# Side-chain swaps in a nanobody against Sulfobacillus CysQ

Target, the 3'(2'),5'-bisphosphate nucleotidase CysQ from Sulfobacillus: MTEWKVLAQGALDAVKAARAEILTIMKRVYEVQYKNDRSPVTEADMASQAVLIEKLHQVDPSIPVVSEELKTIDYDTRLTWPRLWMVDPLDGTKEFVRGNGEFTINVALIENHQAVIGVIDWPVGDITYMAIKNEGAYRLEKTGSIRLHSHSFSNPANVVISRSHRQSEIDWVRRSQIAIRSIDYVGSALKFCRIAEGRDDVYPRLTPNMEWDSAAGHILVAEAGGQVVDFLGHPLQYNKPDLHNEGFVAVGDWAAWREYFVRQGTFSK

Starting binder, a nanobody (VHH): DVQLQESGGGLVQAGGSLRLSCAASGSVSRISAMGWWRQAPGKEREFVARIFTSGLTFLADSVKGRFTISIDSAENTLALQMNRLKPEDTAVYYCFAYADDEYWGQGTQVTVSS

The two are predicted to dock like this:
Amino acid sequence: MTEWKVLAQGALDAVKAARAEILTIMKRVYEVQYKNDRSPVTEADMASQAVLIEKLHQVDPSIPVVSEELKTIDYDTRLTWPRLWMVDPLDGTKEFVRGNGEFTINVALIENHQAVIGVIDWPVGDITYMAIKNEGAYRLEKTGSIRLHSHSFSNPANVVISRSHRQSEIDWVRRSQIAIRSIDYVGSALKFCRIAEGRDDVYPRLTPNMEWDSAAGHILVAEAGGQVVDFLGHPLQYNKPDLHNEGFVAVGDWAAWREYFVRQGTFSK
Amino acid sequence: DVQLQESGGGLVQAGGSLRLSCAASGSVSRISAMGWWRQAPGKEREFVARIFTSGLTFLADSVKGRFTISIDSAENTLALQMNRLKPEDTAVYYCFAYADDEYWGQGTQVTVSS
């Protein structure tokens, strides 16, 4: 527990330093007309990654980093690691380009195929979300920290989905016998934050993404009372041979949603 | 859907001030950012200012120190205070908002006479 608190503080310091780099680049893009061929999204990604790797190495140089912008290390090697950082230096690149501010920095510590620390930084919102296994989920703001609790089971439910993948997710919700109270479209790992805050109830994703896109959000949701499961009803696992997620659903109030899914046969063959 | 209505444009002498307003209505709870772009005759549209619901602001270099952007979250009203206006500030000013999609106002004319 004390070791995880030290590592979590290190991850928090790392994402705040990376935030500063991303916002500096964003100021250049938004405050002057963009006129060169270099993608500001690539520049922001690379600057964030460089700072994250440096800071995480300073916290504990024995913990390897798996990141979207790094060459993937084979599974035989990764399996020998007792723990690893799983990092997405800039989640929501479409939102960064659009300028709506819905992008995040995601850092997770993985042990035994599970996320045990998660930090999600929202640079534009000036909010950092953090969770440590068995210590709860928190939203950190200038004014203090707030303990997060997912919303109690509700059907009709508030649904949050990606801005890019709308119809298949809506169809899945309806096939699962979930009536829709509202639908919000949100970029990046902020969808997990919405579940953990109790603002939304269900976040389905039917298209593949990468483990670093979900790991930090997963522990945040779990520590707020929810869960993130694949379409067999099993919690997602990390540091798999293939680092893709095939798809998942994140829910608040896991005790109630699990029971509901069993009753409805949601994940039966 | 979000609807945006600009107001406050007009004719002003160089060195003067104007305050533009943009009222947002409809599905306003989903707005994450609002701002202003402008287009002078025969020129490309250019960024002027943006504000996120967190209070984070961005201003174009050409207007820094002269323009201030603000938002009244309770009224969902965006404002652009324009001081020390120059003839080169003459343009149609467009309000925009990001929500589920991008939304734009119809524009308001600002003319700065020398």
């Amino acid at each position: 527990m004390t070791e995880w608190k030290v590592l979590a503080q290190g991850a928090l310091d790392a994402v705040k330093a990376a935030r500063a780099e991303i916002l500096t680049i964003m100021k250049r893009v938004y405050e002057v007309q963009y006129k060169n061929d270099r993608s500001p999204v690539t520049e922001a990604d690379m600057a964030s990654q460089a700072v994250l790797i440096e800071k995480l190495h300073q916290v504990d140089p024995s913990i390897p980093v798996v990141s979207e912008e790094l060459k993937t290390i084979d599974y035989d090697t990764r399996l020998t690691w007792p723990r690893l950082w799983m990092v997405d230096p800039l989640d929501g690149t479409k939102e960064f380009v659009r300028g709506n501010g819905e992008f995040t920095i995601n850092v997770a510590l993985i042990e035994n195929h599970q996320a045990v620390i998660g930090v999600i930084d929202w640079p534009v919102g000036d909010i950092t979300y953090m969770a440590i296994k068995n210590e709860g989920a928190y939203r950190l703001e200038k004014t203090g920290s707030i303990r997060l609790h997912s919303h109690s089971f509700s059907n009709p439910a508030n649904v949050v989905i990606s801005r890019s993948h709308r119809q298949s997710e809506i169809d899945w919700v309806r096939r699962s016998q979930i009536a829709i109270r509202s639908i919000d479209y949100v970029g990046s790992a902020l969808k997990f934050c919405r579940i953990a805050e109790g603002r939304d109830d269900v976040y389905p994703r039917l298209t593949p993404n990468m483990e670093w896109d979900s790991a930090a959000g997963h522990i945040l949701v779990a520590e707020a009372g929810g869960q993130v499961v694949d379409f067999l009803g099993h919690p997602l696992q990390y540091n798999k041979p293939d680092l893709h997620n095939e798809g998942f659903v994140a829910v608040g109030d896991w005790a109630a949603w699990r029971e509901y899914f069993v009753r409805q046969g949601t994940f039966s063959k | 859907d979000v609807q945006l209505q600009e107001s406050g444009g007009g004719l002003v002498q160089a060195g003067g001030s104007l305050r533009l307003s943009c009222a947002a209505s409809g599905s306003v709870s989903r707005i994450s950012a609002m701002g202003w772009w402008r287009q002078a005759p025969g020129k490309e549209r250019e960024f002027v200012a943006r504000i996120f619901t967190s209070g984070l602001t961005f201003l174009a270099d050409s207007v820094k120190g002269r323009f201030t952007i603000s938002i009244d979250s309770a009224e969902n009203t965006l404002a652009l205070q324009m001081n020390r206006l120059k003839p080169e500030d003459t343009a149609v000013y467009y309000c925009f908002a990001y929500a589920d999609d991008e939304y734009w106002g119809q524009g308001t004319q600002v003319t700065v006479s020398s």

The site centred on a helical stretch of the target carrying Met26, Lys27, Tyr30 and Glu31, along with patches around Arg98 to Asn100 and Val124. The binder met it with its three CDR loops and part of its framework. Numbering runs sequentially along each chain, not by an antibody scheme, and all swaps were in the binder. Every structure, and every judgement of whether binding rose, fell or held, was computed rather than measured.

## 1. Phenylalanine 52 to threonine, serine 54 to isoleucine, alanine 99 to glutamine

In CDR2, Phe52 lay against target Met26, Tyr30, Gly99, Asn100 and Val124, while Ser54 hydrogen-bonded to the target's Val124 backbone and touched Gly125. Ala99 in CDR3 grazed target Arg163. With these swaps, binding was predicted to weaken from the start. No reliable pose emerged. Losing the ring may have hurt, but the swaps could not be separated.

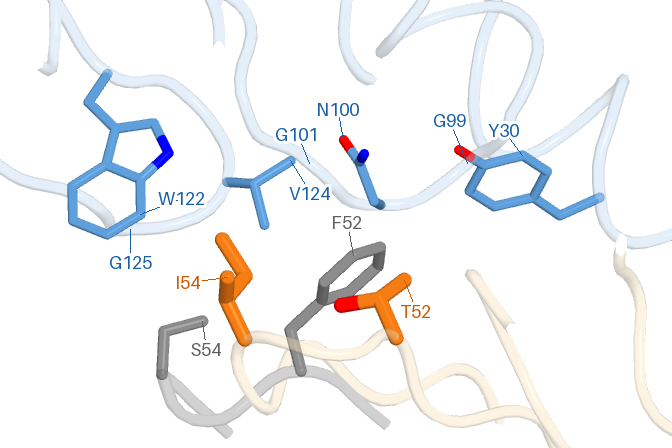
Phenylalanine 52 to threonine and serine 54 to isoleucine near target Tyr30, Asn100 and Val124, with old side chains gray, new ones orange and target residues blue. Only one of the repeated predictions is pictured each time, with dashes for its possible hydrogen bonds; only those that persist from model to model count as bonds in the text.

## 2. Serine 32 to asparagine, phenylalanine 58 to alanine

Ser32 in CDR1 hydrogen-bonded to the backbone of target Asn100, and Phe58 in CDR2 rested on target Met26, Lys27 and Tyr30. Carrying both swaps, the nanobody was probably a weaker binder than the start, by prediction. Its placement was uncertain. Alanine may have left the helix uncovered, though either swap could have been responsible.

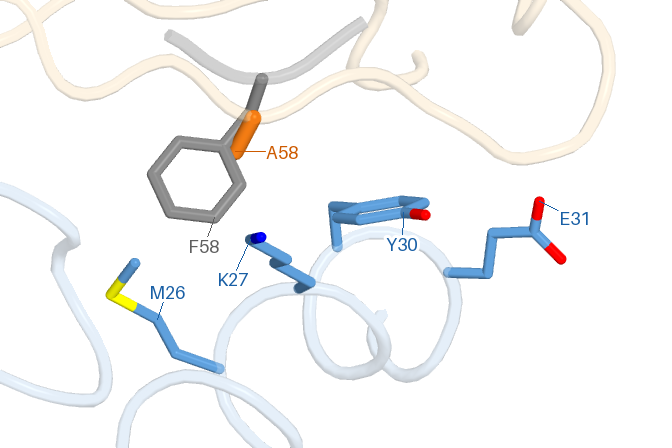
Phenylalanine 58 to alanine beside target Met26, Lys27 and Tyr30.

## 3. Alanine 33 to asparagine

Ala33 in CDR1 had no lasting contact with the target. Predicted binding improved over the start, making this the best design so far. Asn33 hydrogen-bonded to the backbone of target Gly99, its amide apparently reaching a partner that a methyl group could not use.

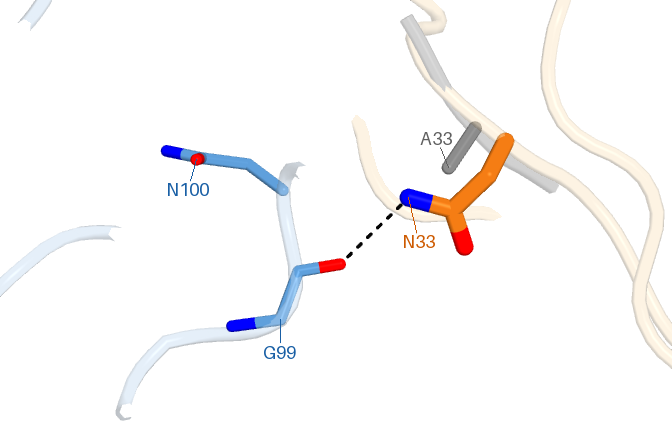
Alanine 33 to asparagine beside target Gly99 and Asn100.

## 4. Asparagine 33 to alanine, arginine 50 to isoleucine

Asn33 and CDR2's Arg50 both hydrogen-bonded to the backbone of target Gly99, and Arg50 also leaned on target Tyr30. Against the best design so far, the computed result was far better, and this design took its place. Both bonds vanished, but Ile50 and the binder's framework Trp37 packed on Tyr30. Only position 50 now differed from the start, so isoleucine earned the credit, probably because a compact hydrophobic group suited the target's ring better than a long, charged one.

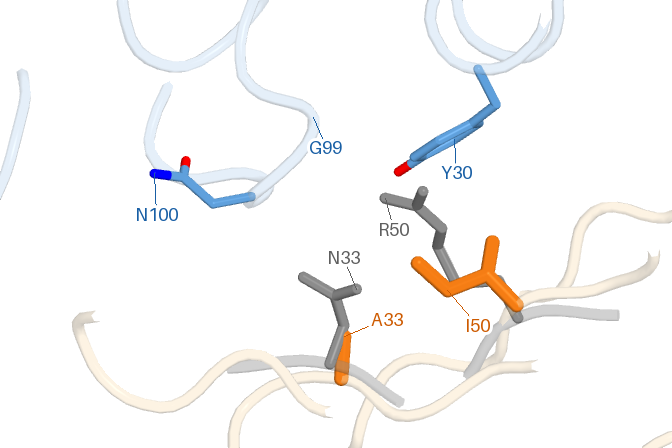
Arginine 50 to isoleucine and asparagine 33 to alanine near target Tyr30, Gly99 and Asn100.

## 5. Serine 54 to leucine, leucine 59 to tryptophan, tyrosine 98 to phenylalanine

Ser54 bonded to the backbone of target Val124, Leu59 in CDR2 brushed target Lys27, and Tyr98 in CDR3 hydrogen-bonded to target Asn100. Together, the swaps were expected to weaken binding greatly. Leu54 touched target Trp122 and Gly125, Trp59 made only glancing contact, and Phe98 lay along target Arg98 to Asn100. Both hydrogen bonds disappeared, as did links from binder Arg30 to target Asp184 and binder Asp100 to target Arg163. The added packing seemingly failed to compensate.

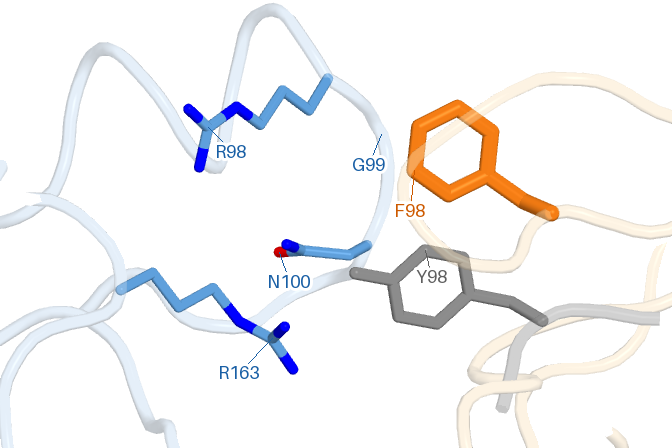
Tyrosine 98 to phenylalanine near target Arg98, Asn100 and Arg163.

## 6. Serine 54 to glycine, phenylalanine 58 to isoleucine, tyrosine 98 to phenylalanine

Ser54 and Tyr98 bonded to target Val124 and Asn100 respectively, while Phe58 covered the target helix. The modelled variant was a far weaker binder than the best design so far. It had no dependable pose, perhaps because hydroxyl groups and a ring were removed together.

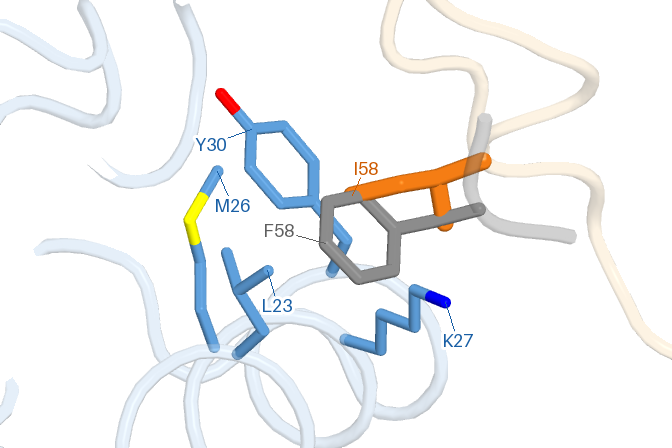
Phenylalanine 58 to isoleucine beside target Met26, Lys27 and Tyr30.

## 7. Alanine 33 to asparagine, serine 54 to threonine, leucine 59 to isoleucine

Ala33 had no steady partner, Ser54 bonded to target Val124, and Leu59 skimmed target Lys27. Predicted binding improved, and this became the best design so far.

Asn33 again bonded to target Gly99, and the Ile59 backbone bonded to target Lys27. Thr54 kept serine's hydrogen bond while packing on target Trp122, Val124 and Gly125, plausibly helped by its extra methyl group. These gains, which could not be ranked individually, apparently outweighed the lost links from binder Arg30 to target Asp184 and from binder Tyr98 and the Asp100 backbone to target Asn100 and Arg163.

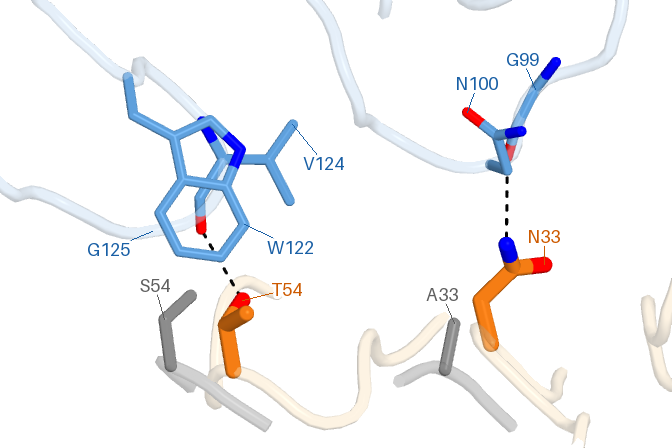
Serine 54 to threonine and alanine 33 to asparagine near target Trp122, Val124 and Gly99.

## 8. Threonine 54 to glycine, tyrosine 98 to phenylalanine

Thr54 sat against target Trp122, Val124 and Gly125, and Tyr98 against target Arg98 and Asn100. The pair was computed to be worse than the best design so far. Phe98 kept those contacts and added target Gly99, whereas Gly54 lost the hydrogen bond and hardly reached the target. This suggested, without isolating it, a cost at position 54.

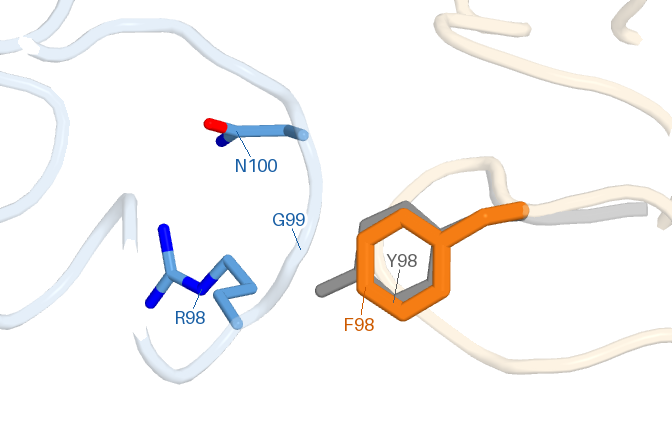
Tyrosine 98 to phenylalanine beside target Arg98, Gly99 and Asn100.

## 9. Threonine 54 to arginine

Thr54 both packed on target Val124 and bonded to its backbone. With this swap, binding was predicted to weaken. Arg54 formed a salt bridge with target Glu141, bonded to the Gly125 backbone and touched Trp122 and Ile127. However, it left Val124, and binder Ile59 lost its bond to target Lys27. A close fit probably mattered more here than a charge pair.

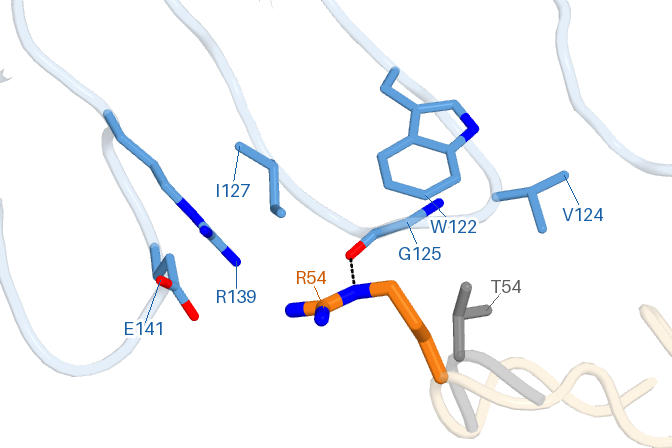
Threonine 54 to arginine near target Trp122, Val124, Gly125 and Glu141.

## 10. Phenylalanine 58 to arginine, tyrosine 98 to histidine

Phe58 rested on target Met26, Lys27 and Tyr30, and Tyr98 on target Arg98 and Asn100. Carrying these swaps, the nanobody was expected to bind far more weakly than the best design so far. No trustworthy pose was found. A positive charge beside target Lys27 may have been unwelcome, though histidine could also have contributed.

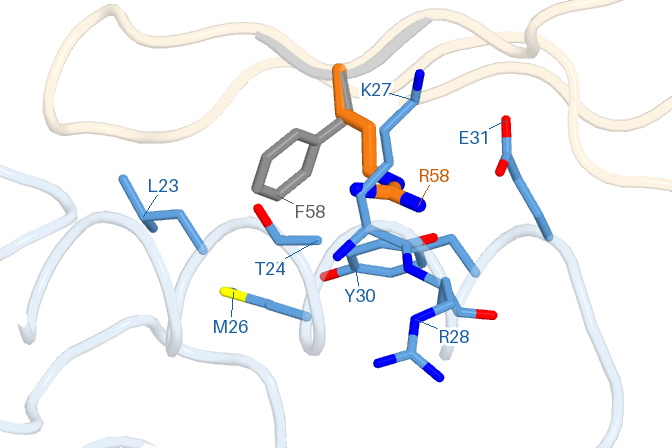
Phenylalanine 58 to arginine, laid onto the earlier design's pose, near target Met26, Lys27 and Tyr30.

## 11. Phenylalanine 52 to tryptophan

Phe52 now touched target Met26 and Val124. Predicted binding held about steady, and the swap was not kept. Trp52 preserved both contacts and reached target Tyr30, while binder Leu56 and Phe58 met target Leu23. The larger ring seemed to fit, but the contacts did not explain why it gained nothing.

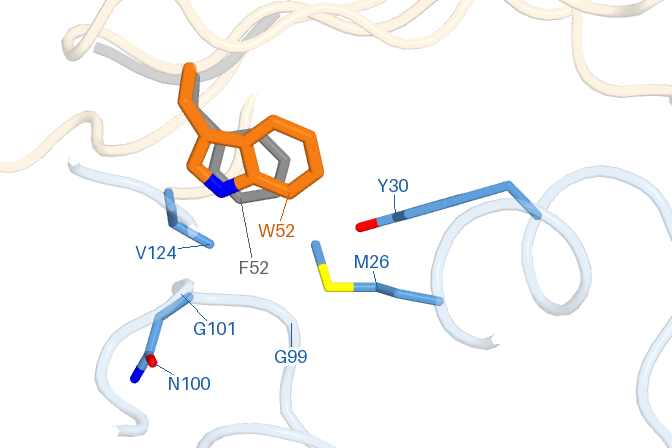
Phenylalanine 52 to tryptophan among target Met26, Tyr30 and Val124.

## 12. Phenylalanine 52 to leucine, aspartate 100 to glutamate

Phe52 spanned target Met26 and Val124, and Asp100 in CDR3 formed a salt bridge with target Arg163. Compared with the best design so far, the prediction was far worse. The binder could not be placed reliably. Hydrophobicity and charge were both conserved, so the changed shape of either side chain may have been to blame.

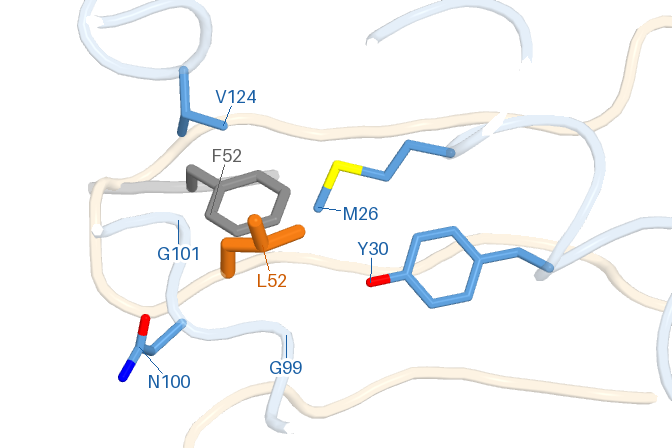
Phenylalanine 52 to leucine among target Met26, Tyr30 and Val124.

## 13. Leucine 56 to proline, tyrosine 98 to aspartate

Leu56 in CDR2 lay on target Val124, and Tyr98 on target Arg98 and Asn100. These swaps were expected to weaken binding sharply. No convincing pose resulted. Proline may have distorted the loop, or aspartate may have offered too little packing surface.

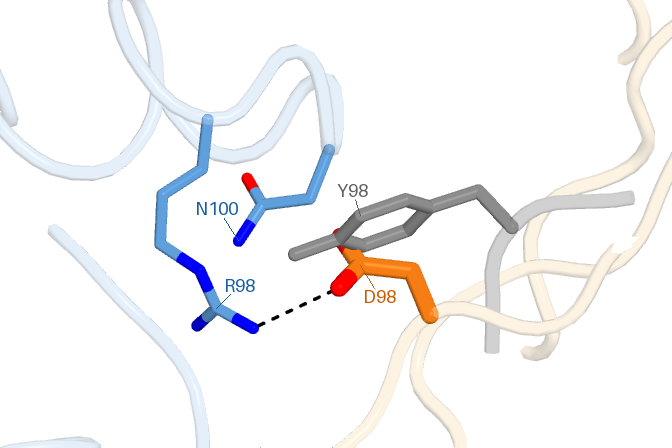
Tyrosine 98 to aspartate beside target Arg98 and Asn100.

## 14. Threonine 54 to valine, tyrosine 98 to leucine

Thr54 bonded to the backbone of target Val124, and Tyr98 touched target Arg98 and Asn100. As modelled, this binder was about as strong as the best design so far, which stayed in place. Val54 kept threonine's packing without the hydrogen bond, Leu98 touched target Gly99 and Asn100, and binder Asp100 lost its bridge to target Arg163. Unless the swaps offset each other, a small branched shape mattered more at 54 than the hydroxyl.

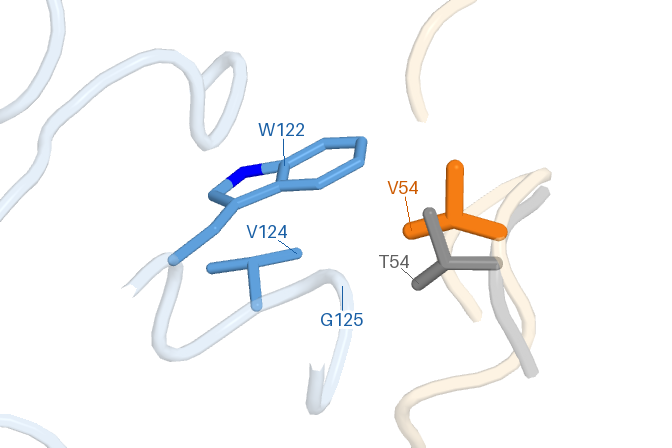
Threonine 54 to valine beside target Trp122, Val124 and Gly125.

## 15. Isoleucine 50 to leucine, leucine 56 to proline

Ile50 packed against target Tyr30, and Leu56 against target Val124. Predicted binding deteriorated greatly relative to the best design so far. The pose was unresolved. Proline, shared with design 13, was the likelier cause, but was never tried alone.

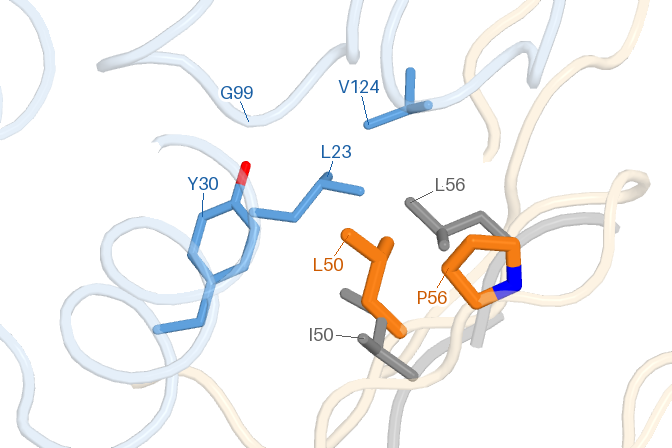
Leucine 56 to proline and isoleucine 50 to leucine near target Val124 and Tyr30.

## 16. Phenylalanine 52 to threonine

Phe52 lay against target Met26 and Val124. Against the best design so far, this single swap was computed to be far worse. It yielded no credible pose. Threonine was probably too small and polar to span a hydrophobic surface that both phenylalanine and tryptophan had covered.

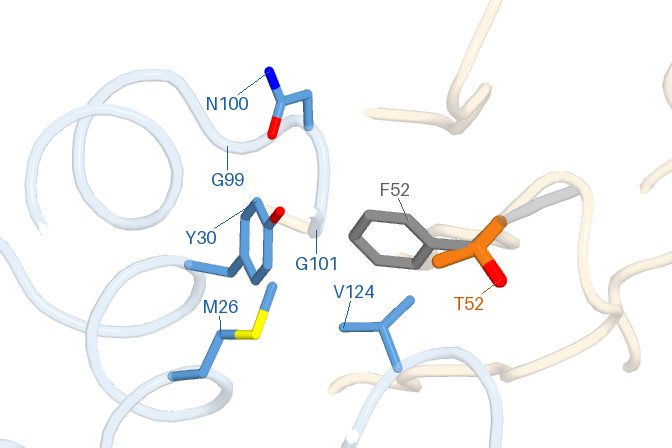
Phenylalanine 52 to threonine, laid onto the earlier design's pose, near target Met26, Tyr30 and Val124.

## What the target wanted

Design 7 was the best overall, carrying alanine 33 to asparagine, arginine 50 to isoleucine, serine 54 to threonine and leucine 59 to isoleucine. Its interface was confidently modelled, and it was predicted to bind far better than the start.

Final sequence: DVQLQESGGGLVQAGGSLRLSCAASGSVSRISNMGWWRQAPGKEREFVAIIFTTGLTFIADSVKGRFTISIDSAENTLALQMNRLKPEDTAVYYCFAYADDEYWGQGTQVTVSS

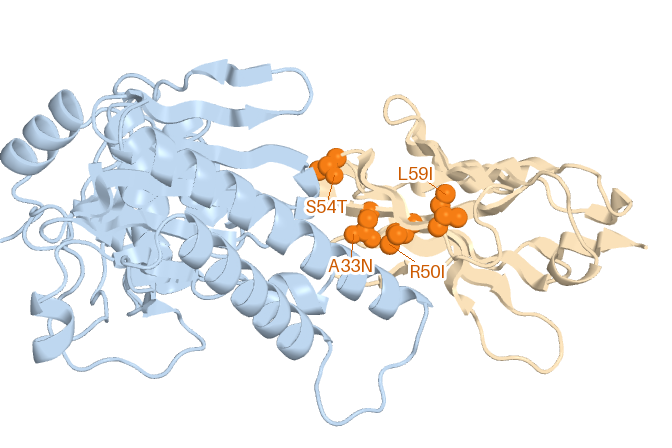
The final complex, with the target pale blue, the binder pale orange and side chains changed from the start as orange spheres.

The predictions favored a largely hydrophobic face over target Met26, Tyr30 and Val124. On the binder, that meant isoleucine at 50, supported by framework Trp37 and Phe47, and an aromatic ring at 52. Leu56 and Phe58 also looked worth keeping, though neither was swapped alone. Position 54 suited a small branched side chain, threonine or apparently valine, and Asn33 added a useful hydrogen bond to the target's Gly99 backbone. Position 98 accepted tyrosine or, alongside Val54, leucine.

The predictions argued against arginine at 50 or 54 and threonine at 52. Less certainly, since these came with other swaps, they disfavored leucine at 52, glycine or leucine at 54, proline at 56, loss of the ring at 58, and histidine or aspartate at 98.